Mutating a minibinder against an Hpt domain-containing protein

The target is an Hpt domain-containing protein from Burkholderiales.

Target sequence, possibly one domain of the protein: MTIVSVASFEDESEVLDRTSLAKLAQLDPSGQSRLVERVLTTYQGSLARLRQQIVVGGVGADPSALRMGVHTLKSSSASIGALQLSQLCAEVEQTLREGRTEQLPGLVAQLQREADRVDAAVRRLMAV

Starting binder sequence: KMSKRERILELLLSFFEFVVNNFDEDVPEKYAKELEEEIKDVDDEFYEEVWDAFEFFLRIFRRNIRSYRRRRRRR

Predicted complex (target, then binder):
């Protein structure tokens, strides 16, 4: 058991904004419908799929797949409060729209690192 | 057997599942119409919470978000 892990643990709010999930929880206050859990489960599957689509679309390999992947991930991340990941997706989308492909490798790397943080935060929330 | 509240939550979840798996701009109107039919007679607080959730998920789907929420009148 590690003390460092516990400290990183309690800070899911730095990665996931609580306001977004709290609004969903208000619709299911008893938790009987498991709405928040089911939304997060759906998001986990989508995150994994879209990250792979972004890998395949990569820098120059398939710009349409990259654009579609980051567009969907931008909005789905915002819906669960993953605001930094959403912002990074928006930056990739804007860069593609403006044709500034030389900036894509760095942005995609940042996006994937933040996606790792979001994935970990979601897993911690669902471990309870 | 499913309550009205449960049907509304299933509809919202179905919309979320669709949006995170698709890139199609026609679908929000369909869900908005069906959702309004289910919530037209619920209390004002729940009505607003449902539309807050719907619009929250809608940001996933649209670059230019349009309001589907109608200003509700009781008379």
């Amino acid at each position: 058991m590690t003390i460092v892990s516990v400290a990183s643990f309690e800070d899911e709010s730095e990665v996931l904004d609580r306001t977004s999930l709290a609004k969903l929880a208000q619709l299911d206050p008893s938790g009987q419908s498991r709405l928040v859990e089911r939304v997060l489960t759906t998001y986990q599957g989508s995150l994994a799929r879209l990250r792979q689509q972004i890998v395949v679309g990569g820098v120059g390999a398939d710009p349409s797949a990259l654009r579609m992947g980051v567009h969907t991930l931008k909005s789905s991340s915002a819906s669960i409060g993953a605001l930094q990941l959403s912002q990074l997706c928006a930056e990739v989308e804007q860069t593609l729209r403006e044709g500034r492909t030389e900036q894509l490798p760095g942005l995609v790397a940042q996006l994937q690192r933040e996606a790792d943080r979001v994935d970990a935060a979601v897993r911690r929330l669902m471990a309870v | 057997k499913m309550s009205k509240r449960e049907r509304i939550l299933e509809l919202l979840l179905s919309f979320f599942e669709f949006v995170v798996n698709n890139f199609d701009e026609d679908v929000p109107e369909k869900y908005a119409k069906e959702l309004e039919e289910e919530i037209k007679d619920v209390d004002d607080e729940f009505y607003e919470e449902v539309w807050d959730a719907f619009e929250f998920f809608l940001r996933i789907f649209r670059r230019n978000i349009r309001s589907y929420r109608r200003r509700r009148r009781r008379r």

All structures and outcomes here are computed predictions, and none has been confirmed by experiment.

The first design carries L13V/F56Y and performs about as well in silico as the starting binder. On the binder's first helix, L13 lies against target R38 and V39, while the shorter valine touches R38 and L35. On its third helix, Y56 keeps the packing of F56 against target S20 and S79, and adds hydrogen bonds to S20 and the backbone of A78. These bonds bring no net gain, perhaps because they only replace bonds to water, or because the two mutations offset each other. The starting binder remains the running best.

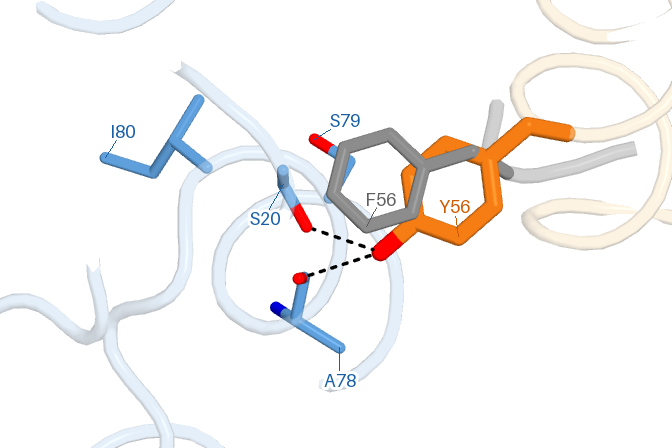
F56Y is shown with the old side chain in gray, the new one in orange, and target S20, A78, S79 and I80 in blue. Each close-up shows one of several predicted models, with close polar atoms joined by dashes; some don't hold up in repeat predictions, and the text doesn't count them.

L13Y, made alone, also ties with the running best. The tyrosine preserves the contacts with target R38 and V39 and adds a hydrogen bond to target T42, while the backbone of binder V20 loses its bond to target R49. Position 13 seems to have room for a ring without profiting from one, and the leucine stays.

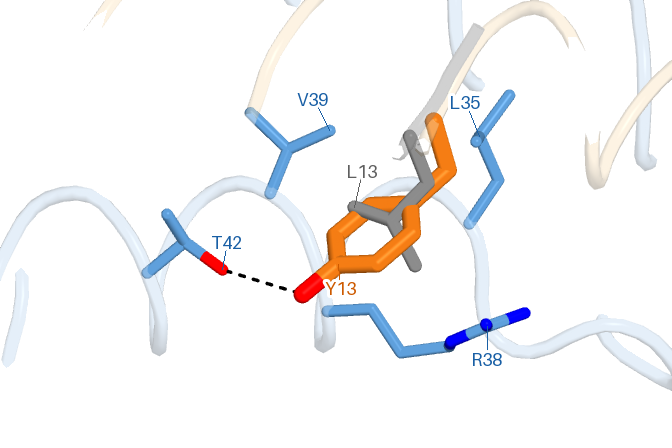
L13Y is shown beside target L35, R38, V39 and T42.

With L13D/R63P, the design underperforms in silico by a wide margin. It cannot be placed reliably on the target, so its new contacts are unknown. Aspartate puts a short, charged group where leucine covered target R38 and V39, which could spoil that packing despite the arginine's opposite charge. Binder R63 has no stable target contact, but a proline there could disrupt the fourth helix. Either mutation might be responsible.

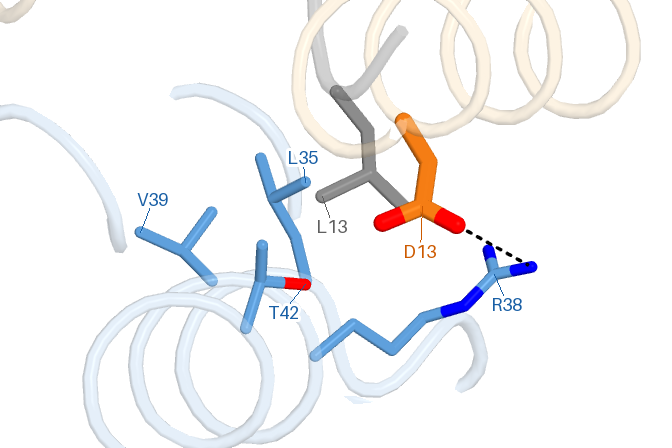
L13D is shown with target L35, R38, V39 and T42.

The single mutation F57I underperforms the running best in silico. Binder F57, on the third helix, rests against target L24, and with isoleucine the binding arrangement becomes uncertain. Both side chains are hydrophobic, which suggests that the reach or flat shape of the ring matters here.

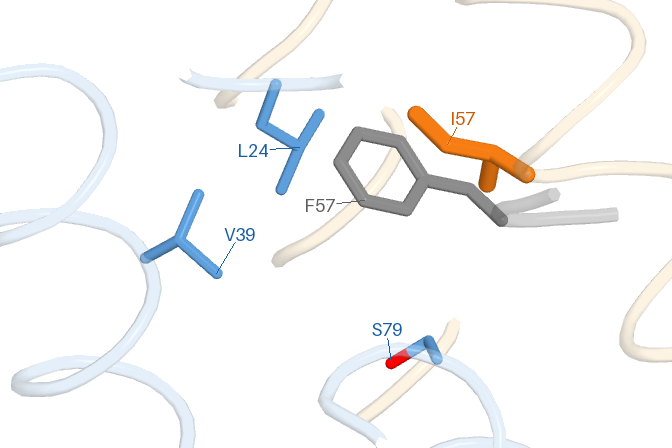
F57I appears next to target L24, V39 and S79.

Next comes F16A, which underperforms severely in silico. From the binder's first helix, F16 presses against target V39 and T42, and the alanine design has no dependable predicted position. Cutting the side chain back to a methyl group probably leaves a hollow at the interface.

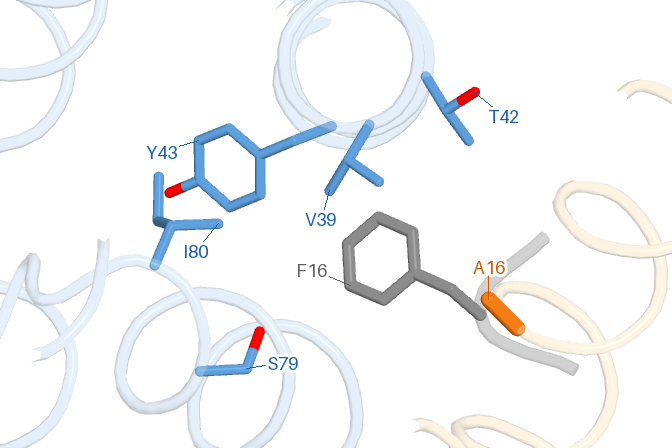
F16A is shown among target V39, T42, Y43, S79 and I80.

The pair F16A/E49Q also underperforms the running best in silico, though less drastically. Besides removing the ring from target V39 and T42, it neutralizes binder E49, a third-helix residue that only grazes target Q26 and L27. The milder loss hints that this charge is dispensable, but neither F16A design yields a structure reliable enough to explain the difference.

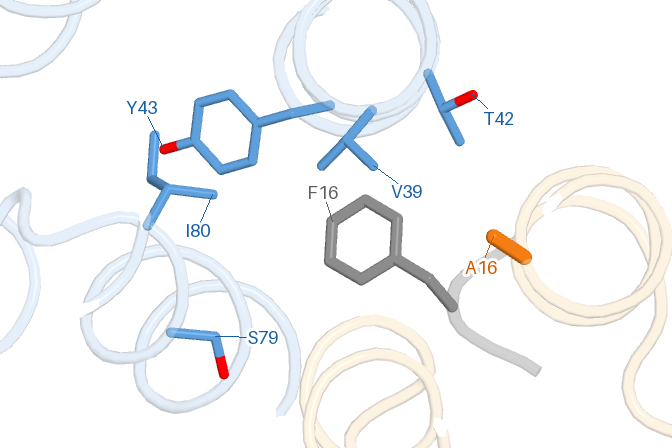
F16A, from the F16A/E49Q design, is shown with target V39, T42, Y43, S79 and I80.

Combining E10Q/F46M gives a design that underperforms in silico. Binder E10, on the first helix, forms a salt bridge with target R38, and binder F46, on the third, leans on target L27. Glutamine lacks the charge for that bridge, and methionine replaces a rigid ring with a flexible chain. Both are plausible costs, but they cannot be separated, and the new complex is too uncertain to inspect.

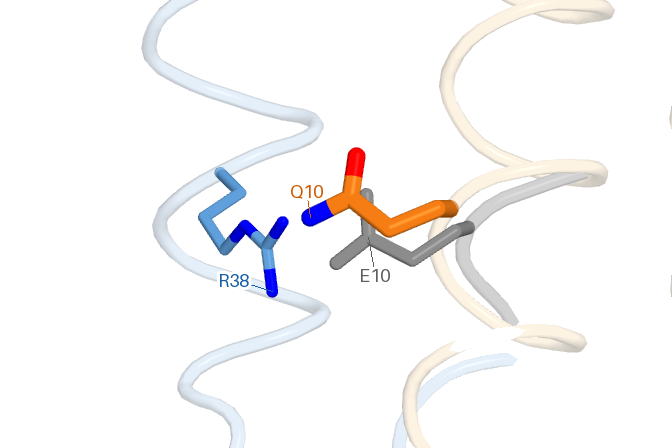
E10Q is shown with target R38.

L9I/F16V likewise underperforms in silico. In the running best, binder L9 meets target L27 and D28, and binder F16 meets target V39 and T42; the mutant has no trustworthy placement. Both replacements branch at the beta carbon, which tends to suit a helix less well. The result fits a need for bulk at position 16, although L9I may contribute.

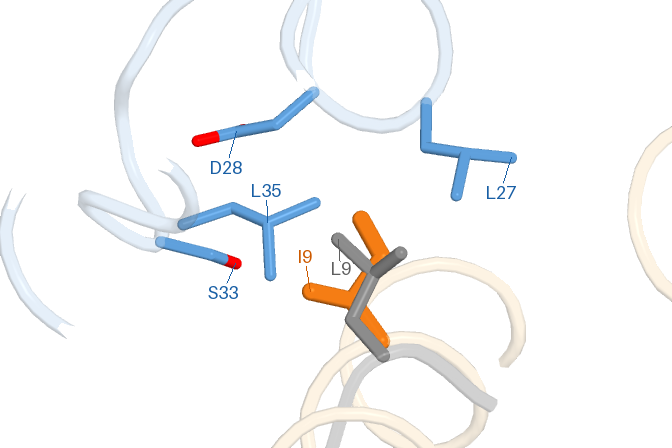
L9I is shown near target L27, D28, S33 and L35.

R5M on its own greatly underperforms in silico. Near the start of the first helix, binder R5 donates a hydrogen bond to the backbone of target L27. A methionine side chain cannot do this, and the prediction no longer settles on a clear arrangement. The arginine may help hold this end of the starting binder in place. No mutation has been carried forward so far.

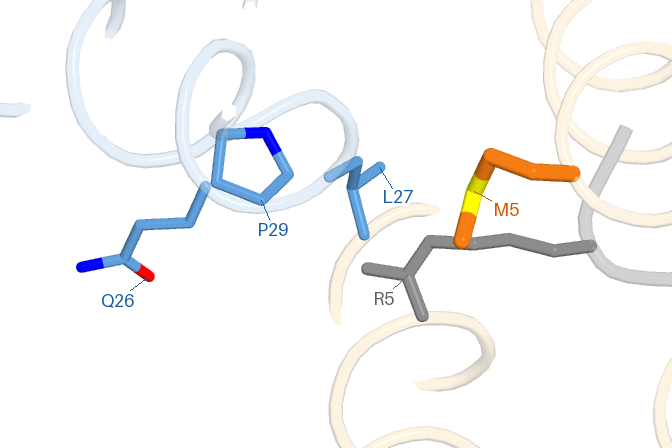
R5M is shown alongside target Q26, L27 and P29.

The design with F56L/R71Y outperforms the starting binder in silico and becomes the running best. Binder L56 still touches target S20 and S79, now reaches target L24, and makes a backbone hydrogen bond to S79. In the adjoining binder loop, R59 gains contact with target A78, while I60 loses its backbone bond to target S75 and its packing against S79. Binder position 71 makes no lasting target contact as either residue. A better fit of leucine is therefore the likelier explanation, although neither mutation is tested alone.

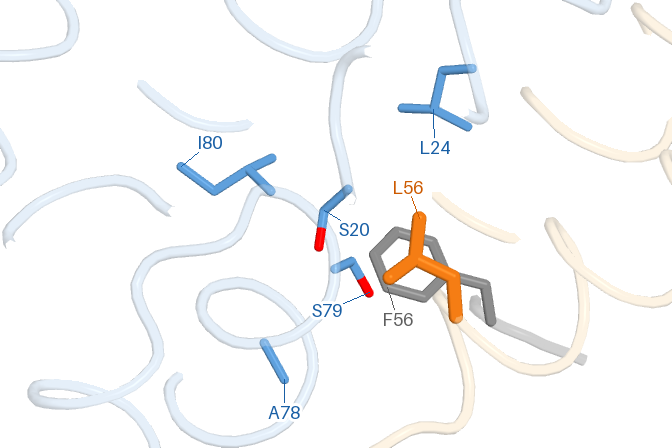
F56L is shown with target S20, L24, A78, S79 and I80.

Added to that design, E49L/N64S outperforms it in silico, and both mutations are carried forward. Binder E49 by now lies against target Q26 and L27, and leucine keeps the same partners. A nonpolar side chain may suit target L27 better, since a carboxylate is costly to pull away from water. Binder position 64, in the fourth helix, has no stable target contact before or after, and binder R59 loses its packing with target A78. The structure points toward E49L, but the gain belongs to the pair.

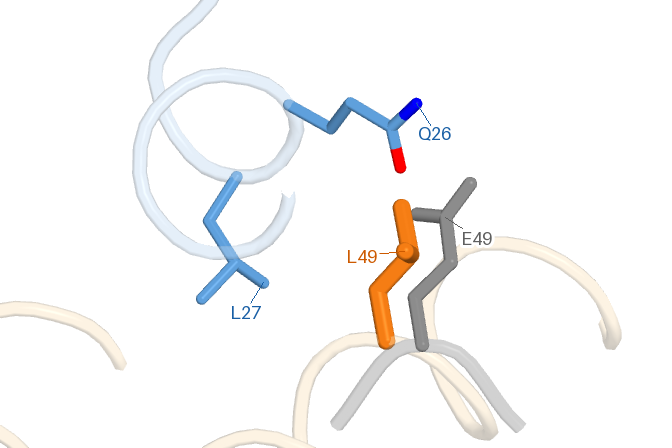
E49L is shown beside target Q26 and L27.

S3T leaves performance essentially unchanged in silico. Neither serine nor threonine, in the loop ahead of the binder's first helix, engages the target consistently, so the added methyl group presumably has little to act on. It is not kept.

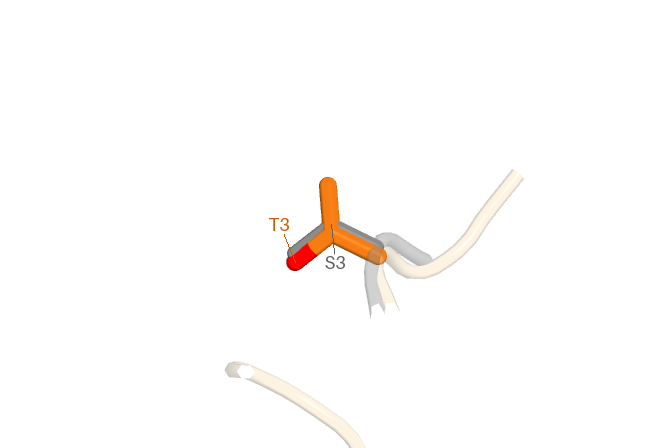
S3T is shown, with no target residue close enough to draw.

With L9T/S67E, the design underperforms the running best in silico. Binder L9 lies against target L27 and D28, whereas the smaller, more polar threonine touches target S33 and L35. Farther away, binder F23 loses contact with target H71, and binder L56 loses its backbone bond to target S79. Binder position 67, in the fourth helix, has no persistent target partner in either form, so suspicion falls on the loss of leucine's hydrophobic packing.

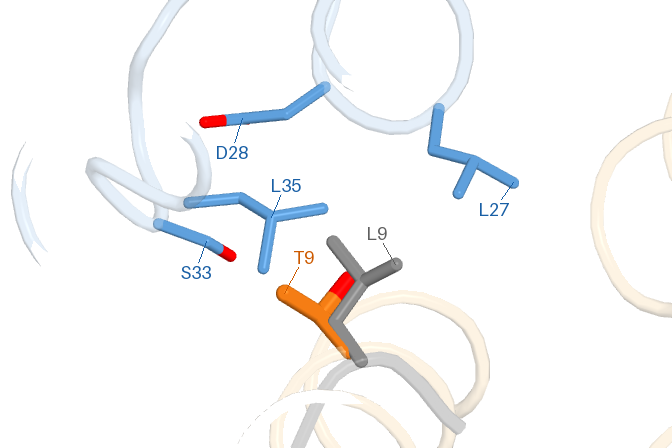
L9T is shown with target L27, D28, S33 and L35.

S67E alone comes out level with the running best in silico and is not retained. The glutamate again finds no stable partner, although binder F57 picks up a contact with target S79. This separates the previous pair: because S67E is tolerated by itself, L9T most likely causes that decline.

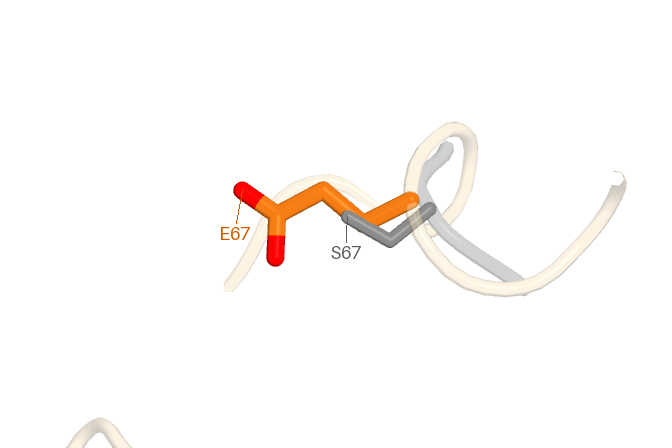
S67E is shown, with no target residue near enough to appear.

A53V makes no appreciable difference in silico. On the third helix, binder A53 just brushes target L24 and L27, and valine packs against both as well as target K23. Binder D52 also gains a salt bridge to K23, but binder F23 and V50 lose their contacts with target H71 and L27, respectively. The gains and losses may cancel, and the alanine stays.

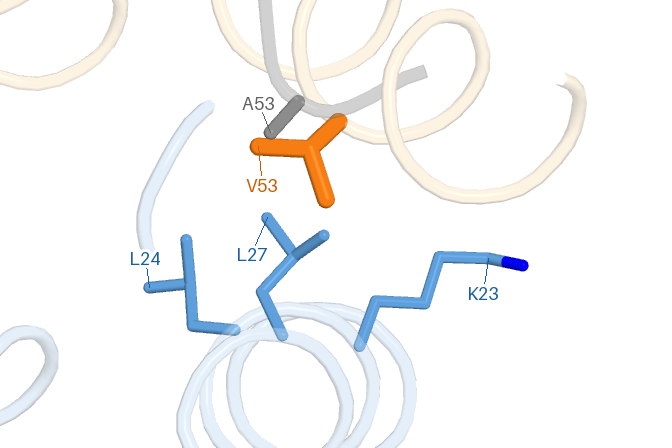
A53V is shown next to target K23, L24 and L27.

V20I outperforms the running best in silico by a large margin and is kept. At the far end of the first helix, binder V20 touches target S46 and makes backbone hydrogen bonds to target S46 and R49. Isoleucine, one carbon larger, keeps the bond to S46 and packs against target T42, Y43 and S76. The binder also shifts on the target. Its L9 trades target D28 for L35, its F16 trades target T42 for L24, its L13 leaves target V39, and its N21 takes over the backbone bond to target R49. The extra carbon probably fills space that valine cannot reach, though some of the benefit may come from the overall repositioning.

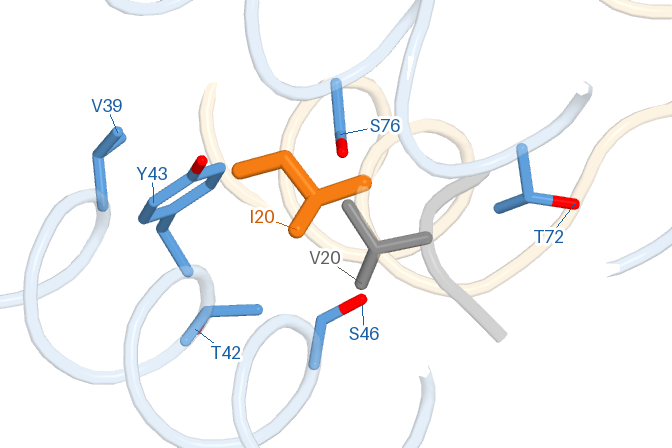
V20I is shown among target V39, T42, Y43, S46, T72 and S76.

The best design overall carries V20I/E49L/F56L/N64S/R71Y. It far outperforms the starting binder in silico, and its interface is predicted with confidence.

Final binder sequence: KMSKRERILELLLSFFEFVINNFDEDVPEKYAKELEEEIKDVDDEFYELVWDAFELFLRIFRRSIRSYRRYRRRR

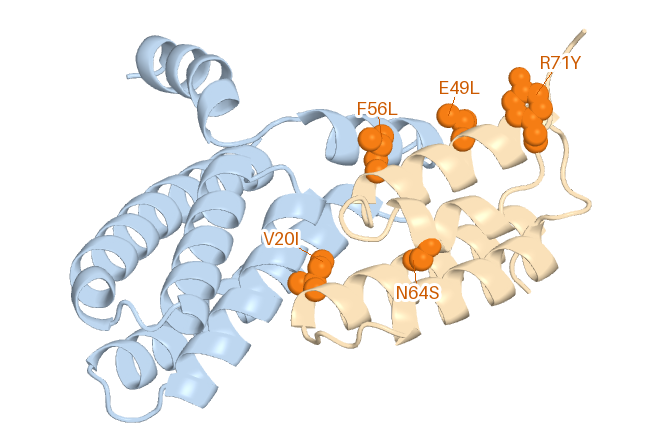
The whole final complex is shown with the target in pale blue, the binder in pale orange, and the side chains that differ from the start as orange spheres.

Against this target, the predictions favor well-fitted hydrophobic side chains on the binder's first and third helices. The clearest preferences are isoleucine at binder position 20, against target T42, Y43 and S76, and phenylalanines at 16 and 57, which both end up against target L24 and V39. Leucine is favored at binder position 9, beside target L27 and L35. Leucines at 49 and 56 also appear suitable, though each arrives with a second mutation. Binder F46, V50 and A53 gather around target L27, and the binder loop residues F23 and I60 extend the packing to the target helix bearing H71 and S75. Binder position 13 is more forgiving, accepting leucine, tyrosine and apparently valine.

Around this core, the favored design pairs binder E10 with target R38 and binder D52 with target K23, and hydrogen bonds binder N21 to target R49 and binder R59 to target S20 and A78. Binder R5 seems worth keeping given its effect in the starting design, although it is not among the final contacts. The predictions show no net reward for the extra hydrogen bonds of tyrosine at 13 or 56. They argue against shrinking binder F16 or F57 or putting threonine at 9 and, less certainly, against neutralizing E10, placing aspartate at 13 or introducing proline into the fourth helix.